# Mutating a nanobody against the cysteine-rich protein YhjQ

The target is the bacterial cysteine-rich protein YhjQ: MSKYSSCLEACQECAVACQNCLYQMAGMESSNDCPKCCIECAEICEQAVRVLARDSRYAEQYCQLCAEICDWCAEQCGEHDHEHCKKCAEACRECAEECRKMVGAAA

The starting nanobody, numbered sequentially rather than by an antibody scheme, is: QVQLQESGGGLVQAGGSLRLSCAASGNTSNIYSIGWYRQAPGKEREFVAAITRKGYASYADSVKGRFTISRDNAKNTVYLQMNSLKPEDTAVYYCASSALFYWGQGTQVTVSS

The predicted pose of the binder on its target:
Amino acid sequence: MSKYSSCLEACQECAVACQNCLYQMAGMESSNDCPKCCIECAEICEQAVRVLARDSRYAEQYCQLCAEICDWCAEQCGEHDHEHCKKCAEACRECAEECRKMVGAAA
Amino acid sequence: QVQLQESGGGLVQAGGSLRLSCAASGNTSNIYSIGWYRQAPGKEREFVAAITRKGYASYADSVKGRFTISRDNAKNTVYLQMNSLKPEDTAVYYCASSALFYWGQGTQVTVSS
Repeated sequence: MSKYSSCLEACQECAVACQNCLYQMAGMESSNDCPKCCIECAEICEQAVRVLARDSRYAEQYCQLCAEICDWCAEQCGEHDHEHCKKCAEACRECAEECRKMVGAAA
Repeated sequence: QVQLQESGGGLVQAGGSLRLSCAASGNTSNIYSIGWYRQAPGKEREFVAAITRKGYASYADSVKGRFTISRDNAKNTVYLQMNSLKPEDTAVYYCASSALFYWGQGTQVTVSS
């Protein structure tokens, strides 16, 4: 339980930030993949929380996919000046970093 | 289908440097980021560094300031410049992508004191 707590918390915060960014960007024009990346990122972060909470044998794979999607989302949202995008990008960077640490954790 | 091939490993004295390469081939259009991972004998694999398609790099705390990851998109190759090497860096180094579904075969790095 405790070995996952920082990753689980980062995924929870990232999912919330991505949902907020998605909603705030609704109706705005975007020249990149934001807010489409927020959809994918929120969904994978929510799944990462579930698999970490139950100590799934697949937690490593889900966390690594989460890290990949969070990297994409951080870069896309980081190109926008909006406060919700800046917060989303930072949460995604932190989540990706924590998820990468999960290599070998579920083995 | 993607293939990853590492190169550049070897034996080096502590304080020395090595540059590892990871050449990607096949259908790489779905690969957003490529990372380096390492595994020392008797230990679990650990994250070392990753770089995104647009060049954003991230590092494990244990290598920050000593290792630099970069990529050459024209060659589909990612590099890991390892400076100030320590015996603790001794491991097989793997490049990997797509949530660890694609791994190279690994390249041995041995840092002698």

All structures and changes in binding described here are computed, not measured.

Trial 1. Q: What does p.Tyr32Arg/p.Tyr56Gln, which replaces aromatic residues in the nanobody's CDR1 and CDR2 loops, do to the starting design? A: Computed binding goes down. Neither the start nor the mutant has a reliable placement on the target, so there are no contacts to explain the drop.

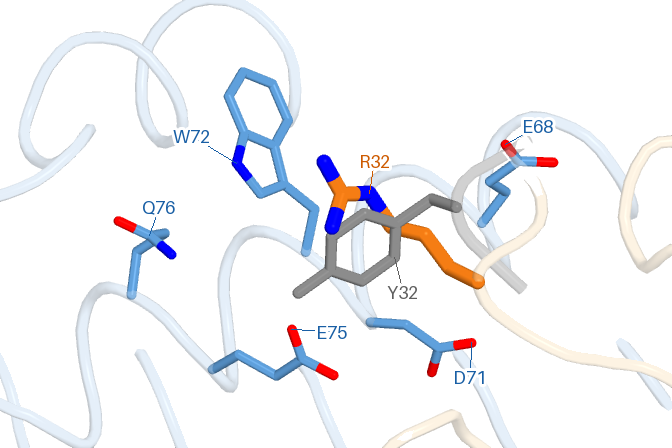
The p.Tyr32Arg site near target Glu68, Asp71, Trp72 and Glu75, with the old side chain in gray, the new one in orange and target residues in blue. Only one of the repeated predictions is pictured each time, with dashes for its possible hydrogen bonds; the text counts only contacts that most of the models share.

Trial 2. Q: How does p.Ser33Pro in CDR1 fare? A: The mutant is predicted to bind more weakly than the start. Proline removes both a hydroxyl and a backbone NH, and it restricts the loop's shape. With the pose still uncertain, it is unclear which of these matters.

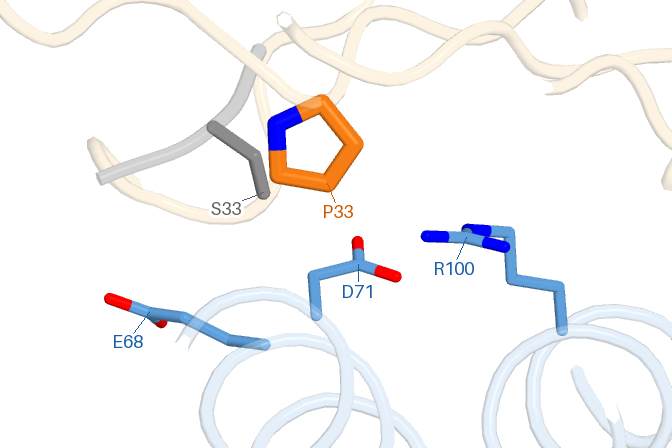
A close-up of p.Ser33Pro with target Glu68, Asp71 and Arg100.

Trial 3. Q: What about the same proline together with larger side chains in CDR2, in p.Ser33Pro/p.Ala50Leu/p.Gly55Ala? A: Computed binding again falls below that of the start, and the nanobody's position stays unresolved. The proline is unfavorable alone, so this says little about the other two mutations.

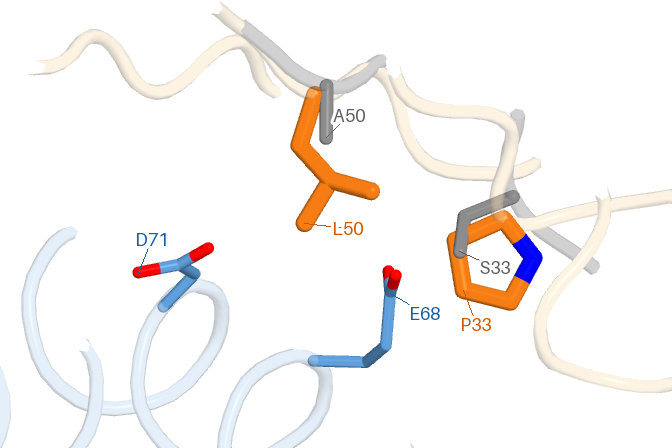
The p.Ser33Pro and p.Ala50Leu sites with target Glu68 and Asp71, showing the old binder laid onto the new pose.

Trial 4. Q: What happens with p.Lys54Tyr in CDR2? A: Predicted binding weakens. Giving up a positive charge could be costly against a target so rich in glutamate, but there is no dependable pose to confirm that idea.

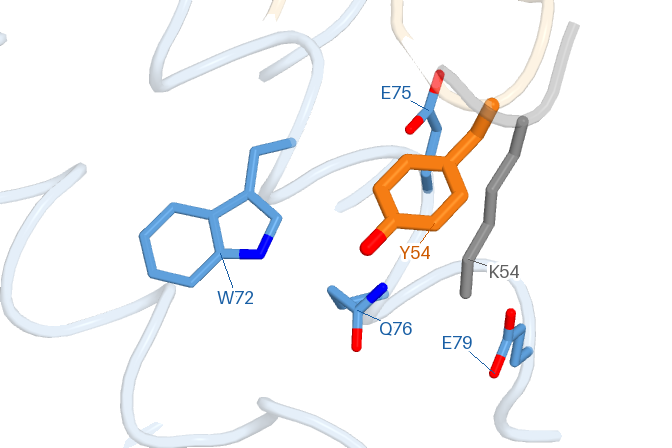
A view of p.Lys54Tyr beside target Trp72, Glu75, Gln76 and Glu79.

Trial 5. Q: How does p.Ser33Lys/p.Lys54His/p.Ser58Gln, which adds a lysine to CDR1 and takes one from CDR2, compare with the start? A: It is expected to bind more weakly. No trustworthy interface emerges, and the three effects cannot be separated.

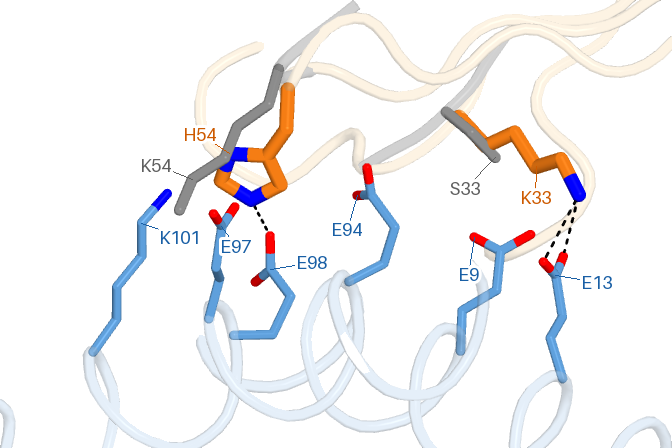
The p.Ser33Lys and p.Lys54His sites with target Glu9, Glu13, Glu94, Glu97, Glu98 and Lys101, showing the old binder laid onto the new pose.

Trial 6. Q: What comes of trimming two tyrosines and adding an acid to CDR2, with p.Tyr32Ala/p.Ala50Asp/p.Tyr56Ala? A: Computed binding goes down. Less aromatic surface and more negative charge are both plausible handicaps against an acidic partner, though the pose is too uncertain to say.

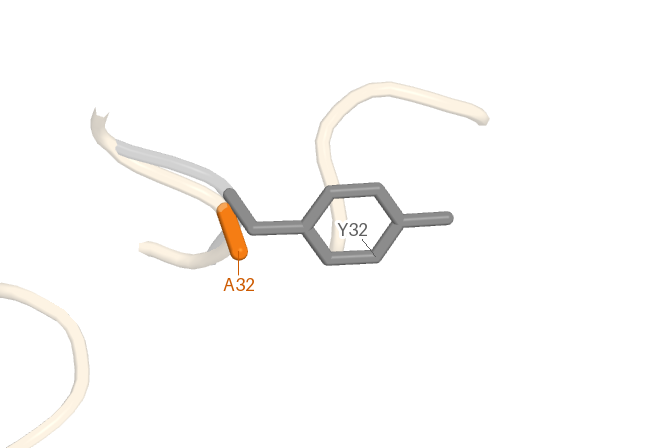
The p.Tyr32Ala site, showing the old binder laid onto the new pose, with no target residue near enough to draw.

Trial 7. Q: What is the effect of p.Tyr32Lys/p.Tyr56Leu/p.Leu100Trp, which alters all three CDR loops? A: The nanobody is predicted to bind more weakly, and the start remains the best design so far. Once more there are no reliable contacts to interpret. Each variant that replaces both tyrosines has lost ground, although neither position has been changed alone.

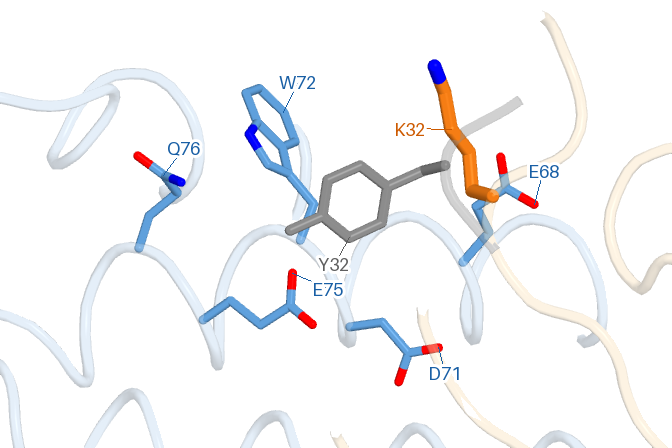
A close-up of p.Tyr32Lys with target Glu68, Asp71, Trp72, Glu75 and Gln76.

Trial 8. Q: What does enlarging serines in CDR2 and CDR3 with p.Ser58Gln/p.Ser98Tyr do? A: Computed binding goes up sharply, and both mutations are carried forward. The nanobody now takes a well-defined position on the target's helices. Its Gln58 rests against target Glu97 and hydrogen-bonds to that residue's backbone and to target Arg100. Its Tyr98 lies against target Gln64, Glu68 and Arg100. The longer side chains probably reach surfaces that serine cannot, with the ring covering the hydrocarbon parts of long polar residues. Because they arrive together, neither can claim the gain alone.

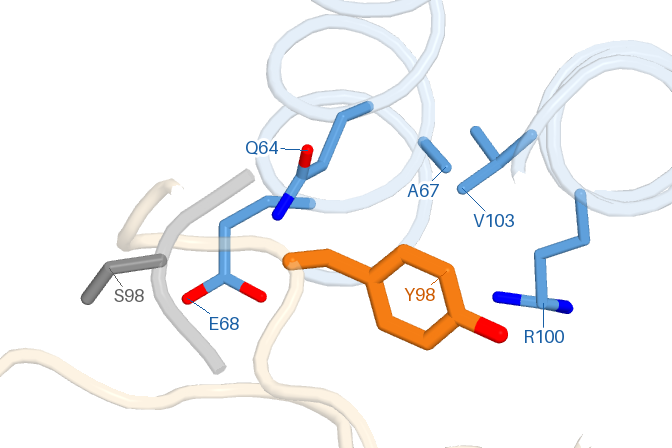
A view of p.Ser98Tyr among target Gln64, Ala67, Glu68, Arg100 and Val103.

Trial 9. Q: How does removing a methyl group from CDR3 with p.Ala99Gly affect the best design so far? A: The mutant is predicted to bind more tightly, so the glycine stays. The nanobody's Ala99 sits against target Glu68, whereas Gly99 only grazes it. Less contact does not by itself explain a gain. Glycine may relieve crowding near the glutamate or let the loop bend more comfortably beside the binder's Tyr98.

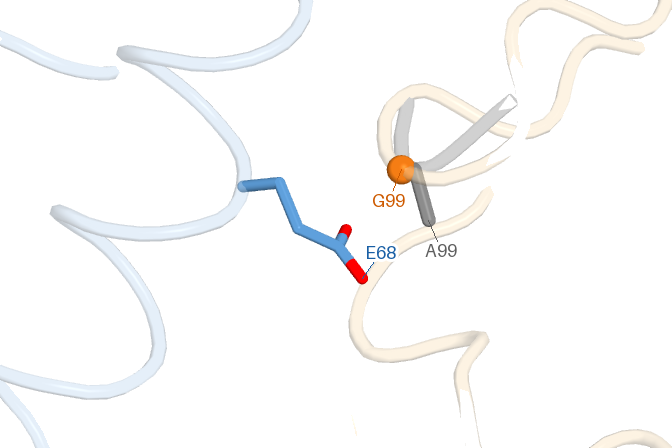
The p.Ala99Gly site next to target Glu68.

Trial 10. Q: What follows from p.Ile31Lys/p.Tyr32Arg/p.Phe101Gln, which puts positive charge in CDR1 and a polar residue in CDR3? A: Computed binding drops steeply. In the best design so far, the nanobody's Tyr32 lies across target Glu68, Asp71, Trp72 and Glu75, with a backbone hydrogen bond to Glu68 and a side-chain one to Glu75. Arg32 merely brushes Glu68, and Lys31 loses the faint touch that isoleucine has there. The binder's Phe101 covers target Gln61, Gln64 and Leu65, but glutamine keeps only Gln64. Binder Thr52 also loses its packing against target Glu75, while binder Phe47 picks up target Lys101. The new charges form no salt bridges, so the lost aromatic packing probably goes unpaid.

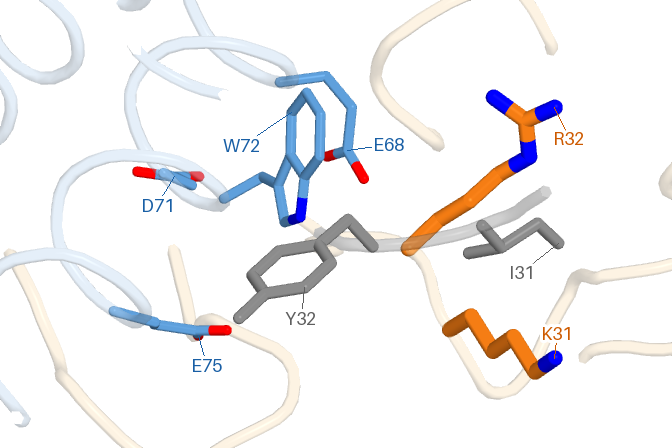
A close-up of p.Tyr32Arg and p.Ile31Lys with target Glu68, Asp71, Trp72 and Glu75.

Trial 11. Q: How does p.Tyr56Arg/p.Gly99Asn, in CDR2 and CDR3, turn out? A: It is predicted to bind more weakly than the best design so far. The nanobody's Tyr56 leans on target Glu75 and Arg93. Arg56 instead forms salt bridges with target Asp71 and Glu97, while staying against the like-charged Arg93. Asn99 makes no lasting contact, and its neighbors shift: binder Tyr98 leaves target Arg100 and gains Leu65, and binder Phe101 gives way to binder Leu100 at target Gln64. Framework Tyr37 also moves its hydrogen bond from the target's Arg100 backbone to Gln64. A disturbed CDR3 may outweigh the salt bridges, but the two mutations are not tested apart here.

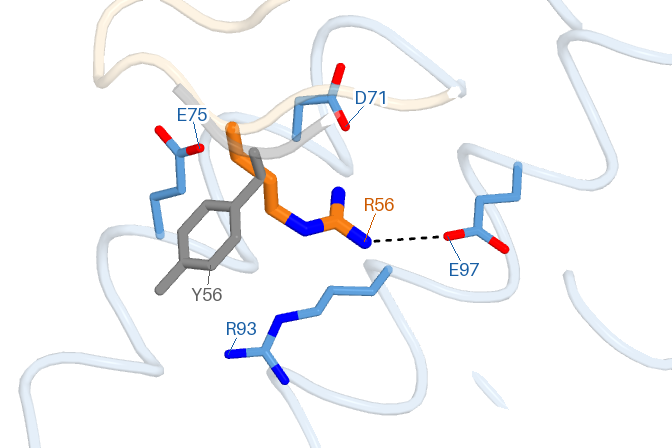
A view of p.Tyr56Arg with target Asp71, Glu75, Arg93 and Glu97.

Trial 12. Q: What does p.Ser33Trp/p.Lys54His/p.Gln58Glu do across CDR1 and CDR2? A: Computed binding goes down a long way, and the well-defined pose is lost. All three original residues make polar contacts. The nanobody's Ser33 hydrogen-bonds to target Asp71 and, through the backbone, to Glu68. Its Lys54 touches target Glu75 and forms a salt bridge with Glu79, and its Gln58 bonds to target Glu97 and Arg100. Tryptophan may be too bulky for the serine's site, histidine is shorter than lysine and mostly neutral, and Glu58 would bring negative charge up to target Glu97. Any of these could contribute.

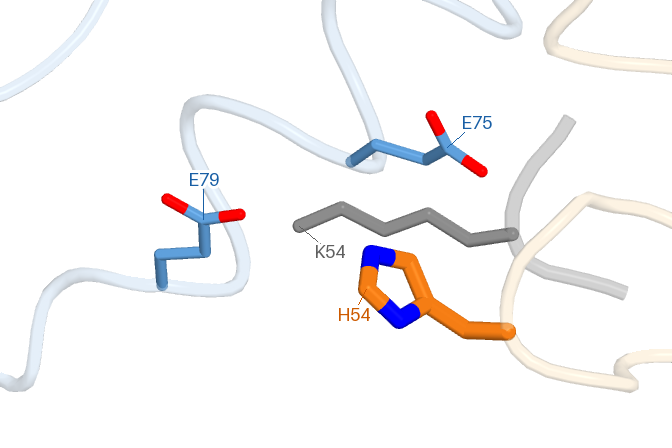
The p.Lys54His site beside target Glu75 and Glu79.

Trial 13. Q: What happens when p.Tyr32Met/p.Tyr56Ser swaps the CDR1 and CDR2 tyrosines for a flexible side chain and a small one? A: Much weaker binding is predicted. The nanobody's Met32 keeps the backbone hydrogen bond to target Glu68 and still lies on Glu68, Asp71 and Trp72, but it loses Glu75. Ser56 has no steady contact, giving up target Glu75 and Arg93. Farther away, binder Phe101 leaves target Gln64, binder Trp103 leaves target Val103, and binder Tyr37 again switches from the target's Arg100 backbone to Gln64. Both mutations withdraw from Glu75, which suggests that it is an important anchor.

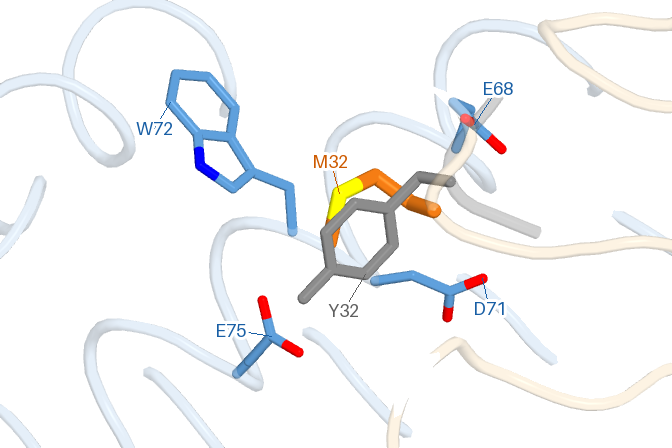
A close-up of p.Tyr32Met with target Glu68, Asp71, Trp72 and Glu75.

Trial 14. Q: What is the effect of p.Tyr98Arg alone in CDR3? A: Computed binding falls heavily, and the nanobody no longer has a reliable placement. Its Tyr98 spans target Gln64, Glu68 and Arg100. An arginine might pair with the glutamate, but it would also face the target's arginine and lack the broad ring. This single mutation shows that position 98 matters. Since the serine-bearing designs also lack a settled pose, aromatic packing is a likely reason.

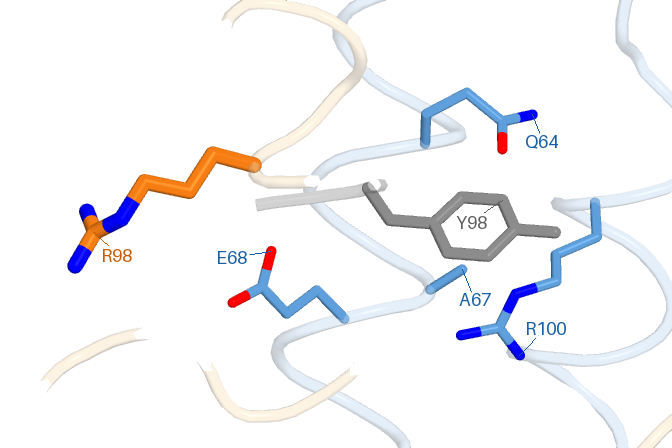
A view of p.Tyr98Arg with target Gln64, Ala67, Glu68 and Arg100.

Trial 15. Q: How does p.Lys54Leu/p.Tyr56Glu/p.Phe101Met, in CDR2 and CDR3, compare with the best design so far? A: It is expected to bind far more weakly. The nanobody's Leu54 still touches target Glu75, but the backbone hydrogen bond there and the salt bridge to Glu79 are gone. Glu56 pairs with target Arg93 but leaves Glu75, and Met101 keeps target Gln64 without Gln61 or Leu65. Binder Ser33 loses its bond to target Glu68, and binder Thr52 loses its packing on Asp71 and its bond to Glu75. New contacts from binder Arg53 to target Glu75 and from binder Phe47 to target Lys101 do not compensate. Making CDR2 more negative probably suits this acidic patch poorly, and the lost ring may add to the cost.

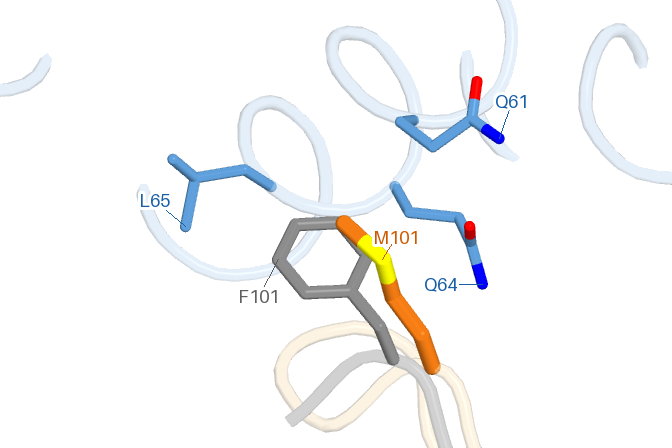
The p.Phe101Met site with target Gln61, Gln64 and Leu65.

Trial 16. Q: What comes of p.Tyr56Arg/p.Ala57Thr/p.Tyr102Thr, again in CDR2 and CDR3? A: Computed binding goes up, and all three mutations are kept. Where the nanobody's Tyr56 packs against target Glu75 and Arg93, Arg56 forms salt bridges with Asp71 and Glu75 and still rests on Arg93, although it comes near the like-charged target Arg100. Binder positions 57 and 102 have no steady contact before or after. The salt bridges are the most visible explanation, but the threonines could act indirectly. The same arginine loses ground in trial 11, where it accompanies Asn99 and pairs with target Glu97 in place of Glu75, so its value seems to depend on context.

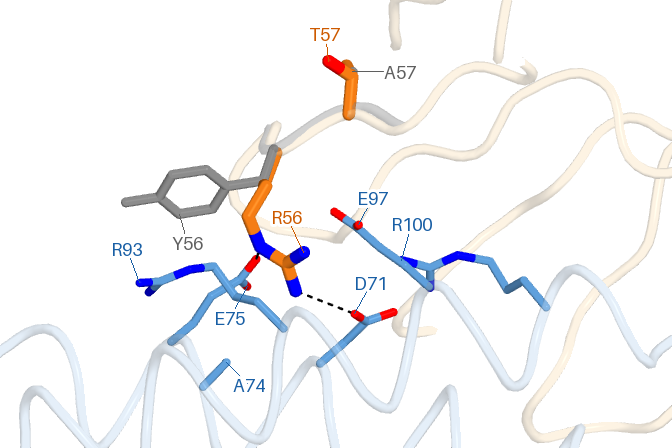
A close-up of p.Tyr56Arg and p.Ala57Thr with target Asp71, Ala74, Glu75, Arg93, Glu97 and Arg100.

Trial 17. Q: What does adding a positive charge to CDR1 with p.Asn30Lys do? A: Computed binding is essentially unchanged, and the mutation is not kept. Like the asparagine, the nanobody's Lys30 only skims target Glu68 and forms no salt bridge. Framework Arg45 loses its contact with target Ala107, at no evident cost. Charge at this edge of the interface appears to add little.

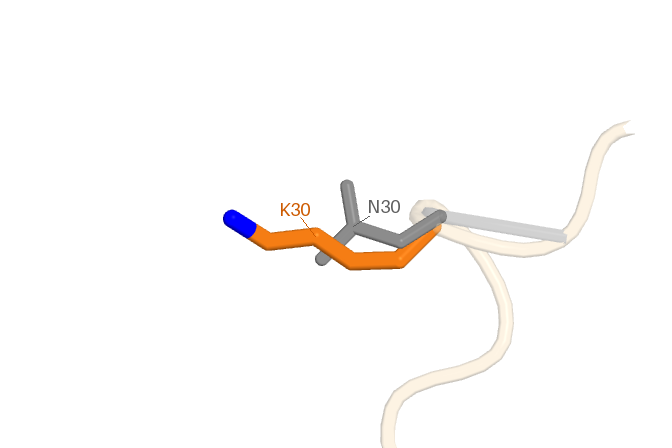
The p.Asn30Lys site, with no target residue close enough to be drawn.

The best design overall comes from trial 16. It carries p.Tyr56Arg/p.Ala57Thr/p.Ser58Gln/p.Ser98Tyr/p.Ala99Gly/p.Tyr102Thr and is predicted to bind far more tightly than the start, in a well-defined pose.

Its sequence is: QVQLQESGGGLVQAGGSLRLSCAASGNTSNIYSIGWYRQAPGKEREFVAAITRKGRTQYADSVKGRFTISRDNAKNTVYLQMNSLKPEDTAVYYCASYGLFTWGQGTQVTVSS

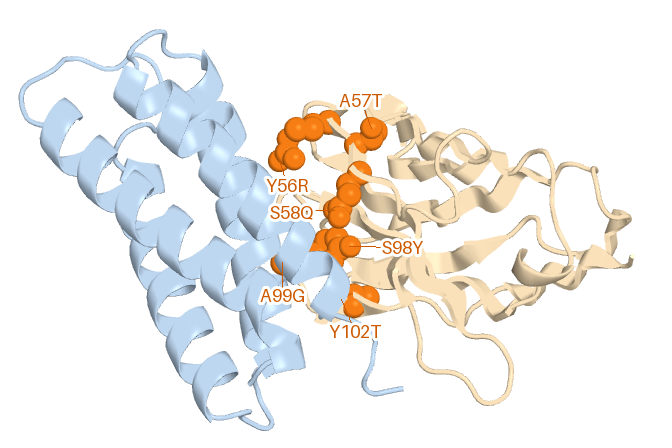
The whole final complex, with the target in pale blue, the binder in pale orange and the side chains that differ from the start as orange spheres.

So what does YhjQ want from a binder? The predictions favor aromatic side chains laid over its helices. The clearest case is binder Tyr98, against target Gln64 and Arg100. Binder Tyr32, spanning target Glu68 to Glu75, and binder Phe101, on target Gln61 and Gln64, also look worth keeping, though they are only ever replaced alongside other residues.

Along the target's acidic stretch of Asp71, Glu75 and Glu79, the predictions favor long, positive side chains at binder positions 54 and 56, supported by the small hydroxyl-bearing Ser33 and Thr52. A neutral glutamine at binder position 58 suits the oppositely charged target pair Glu97 and Arg100, and glycine is preferred at binder position 99. The framework completes the modelled interface, with binder Tyr37, Arg45, Phe47 and Trp103 meeting the target between Arg100 and Ala107.

The computed results argue against trading the rings at binder positions 32, 98 and 101 for flexible or charged side chains, putting proline or bulk at position 33, or making CDR2 more acidic. Positive charge appears to help only where it reaches an acidic partner without giving up existing packing.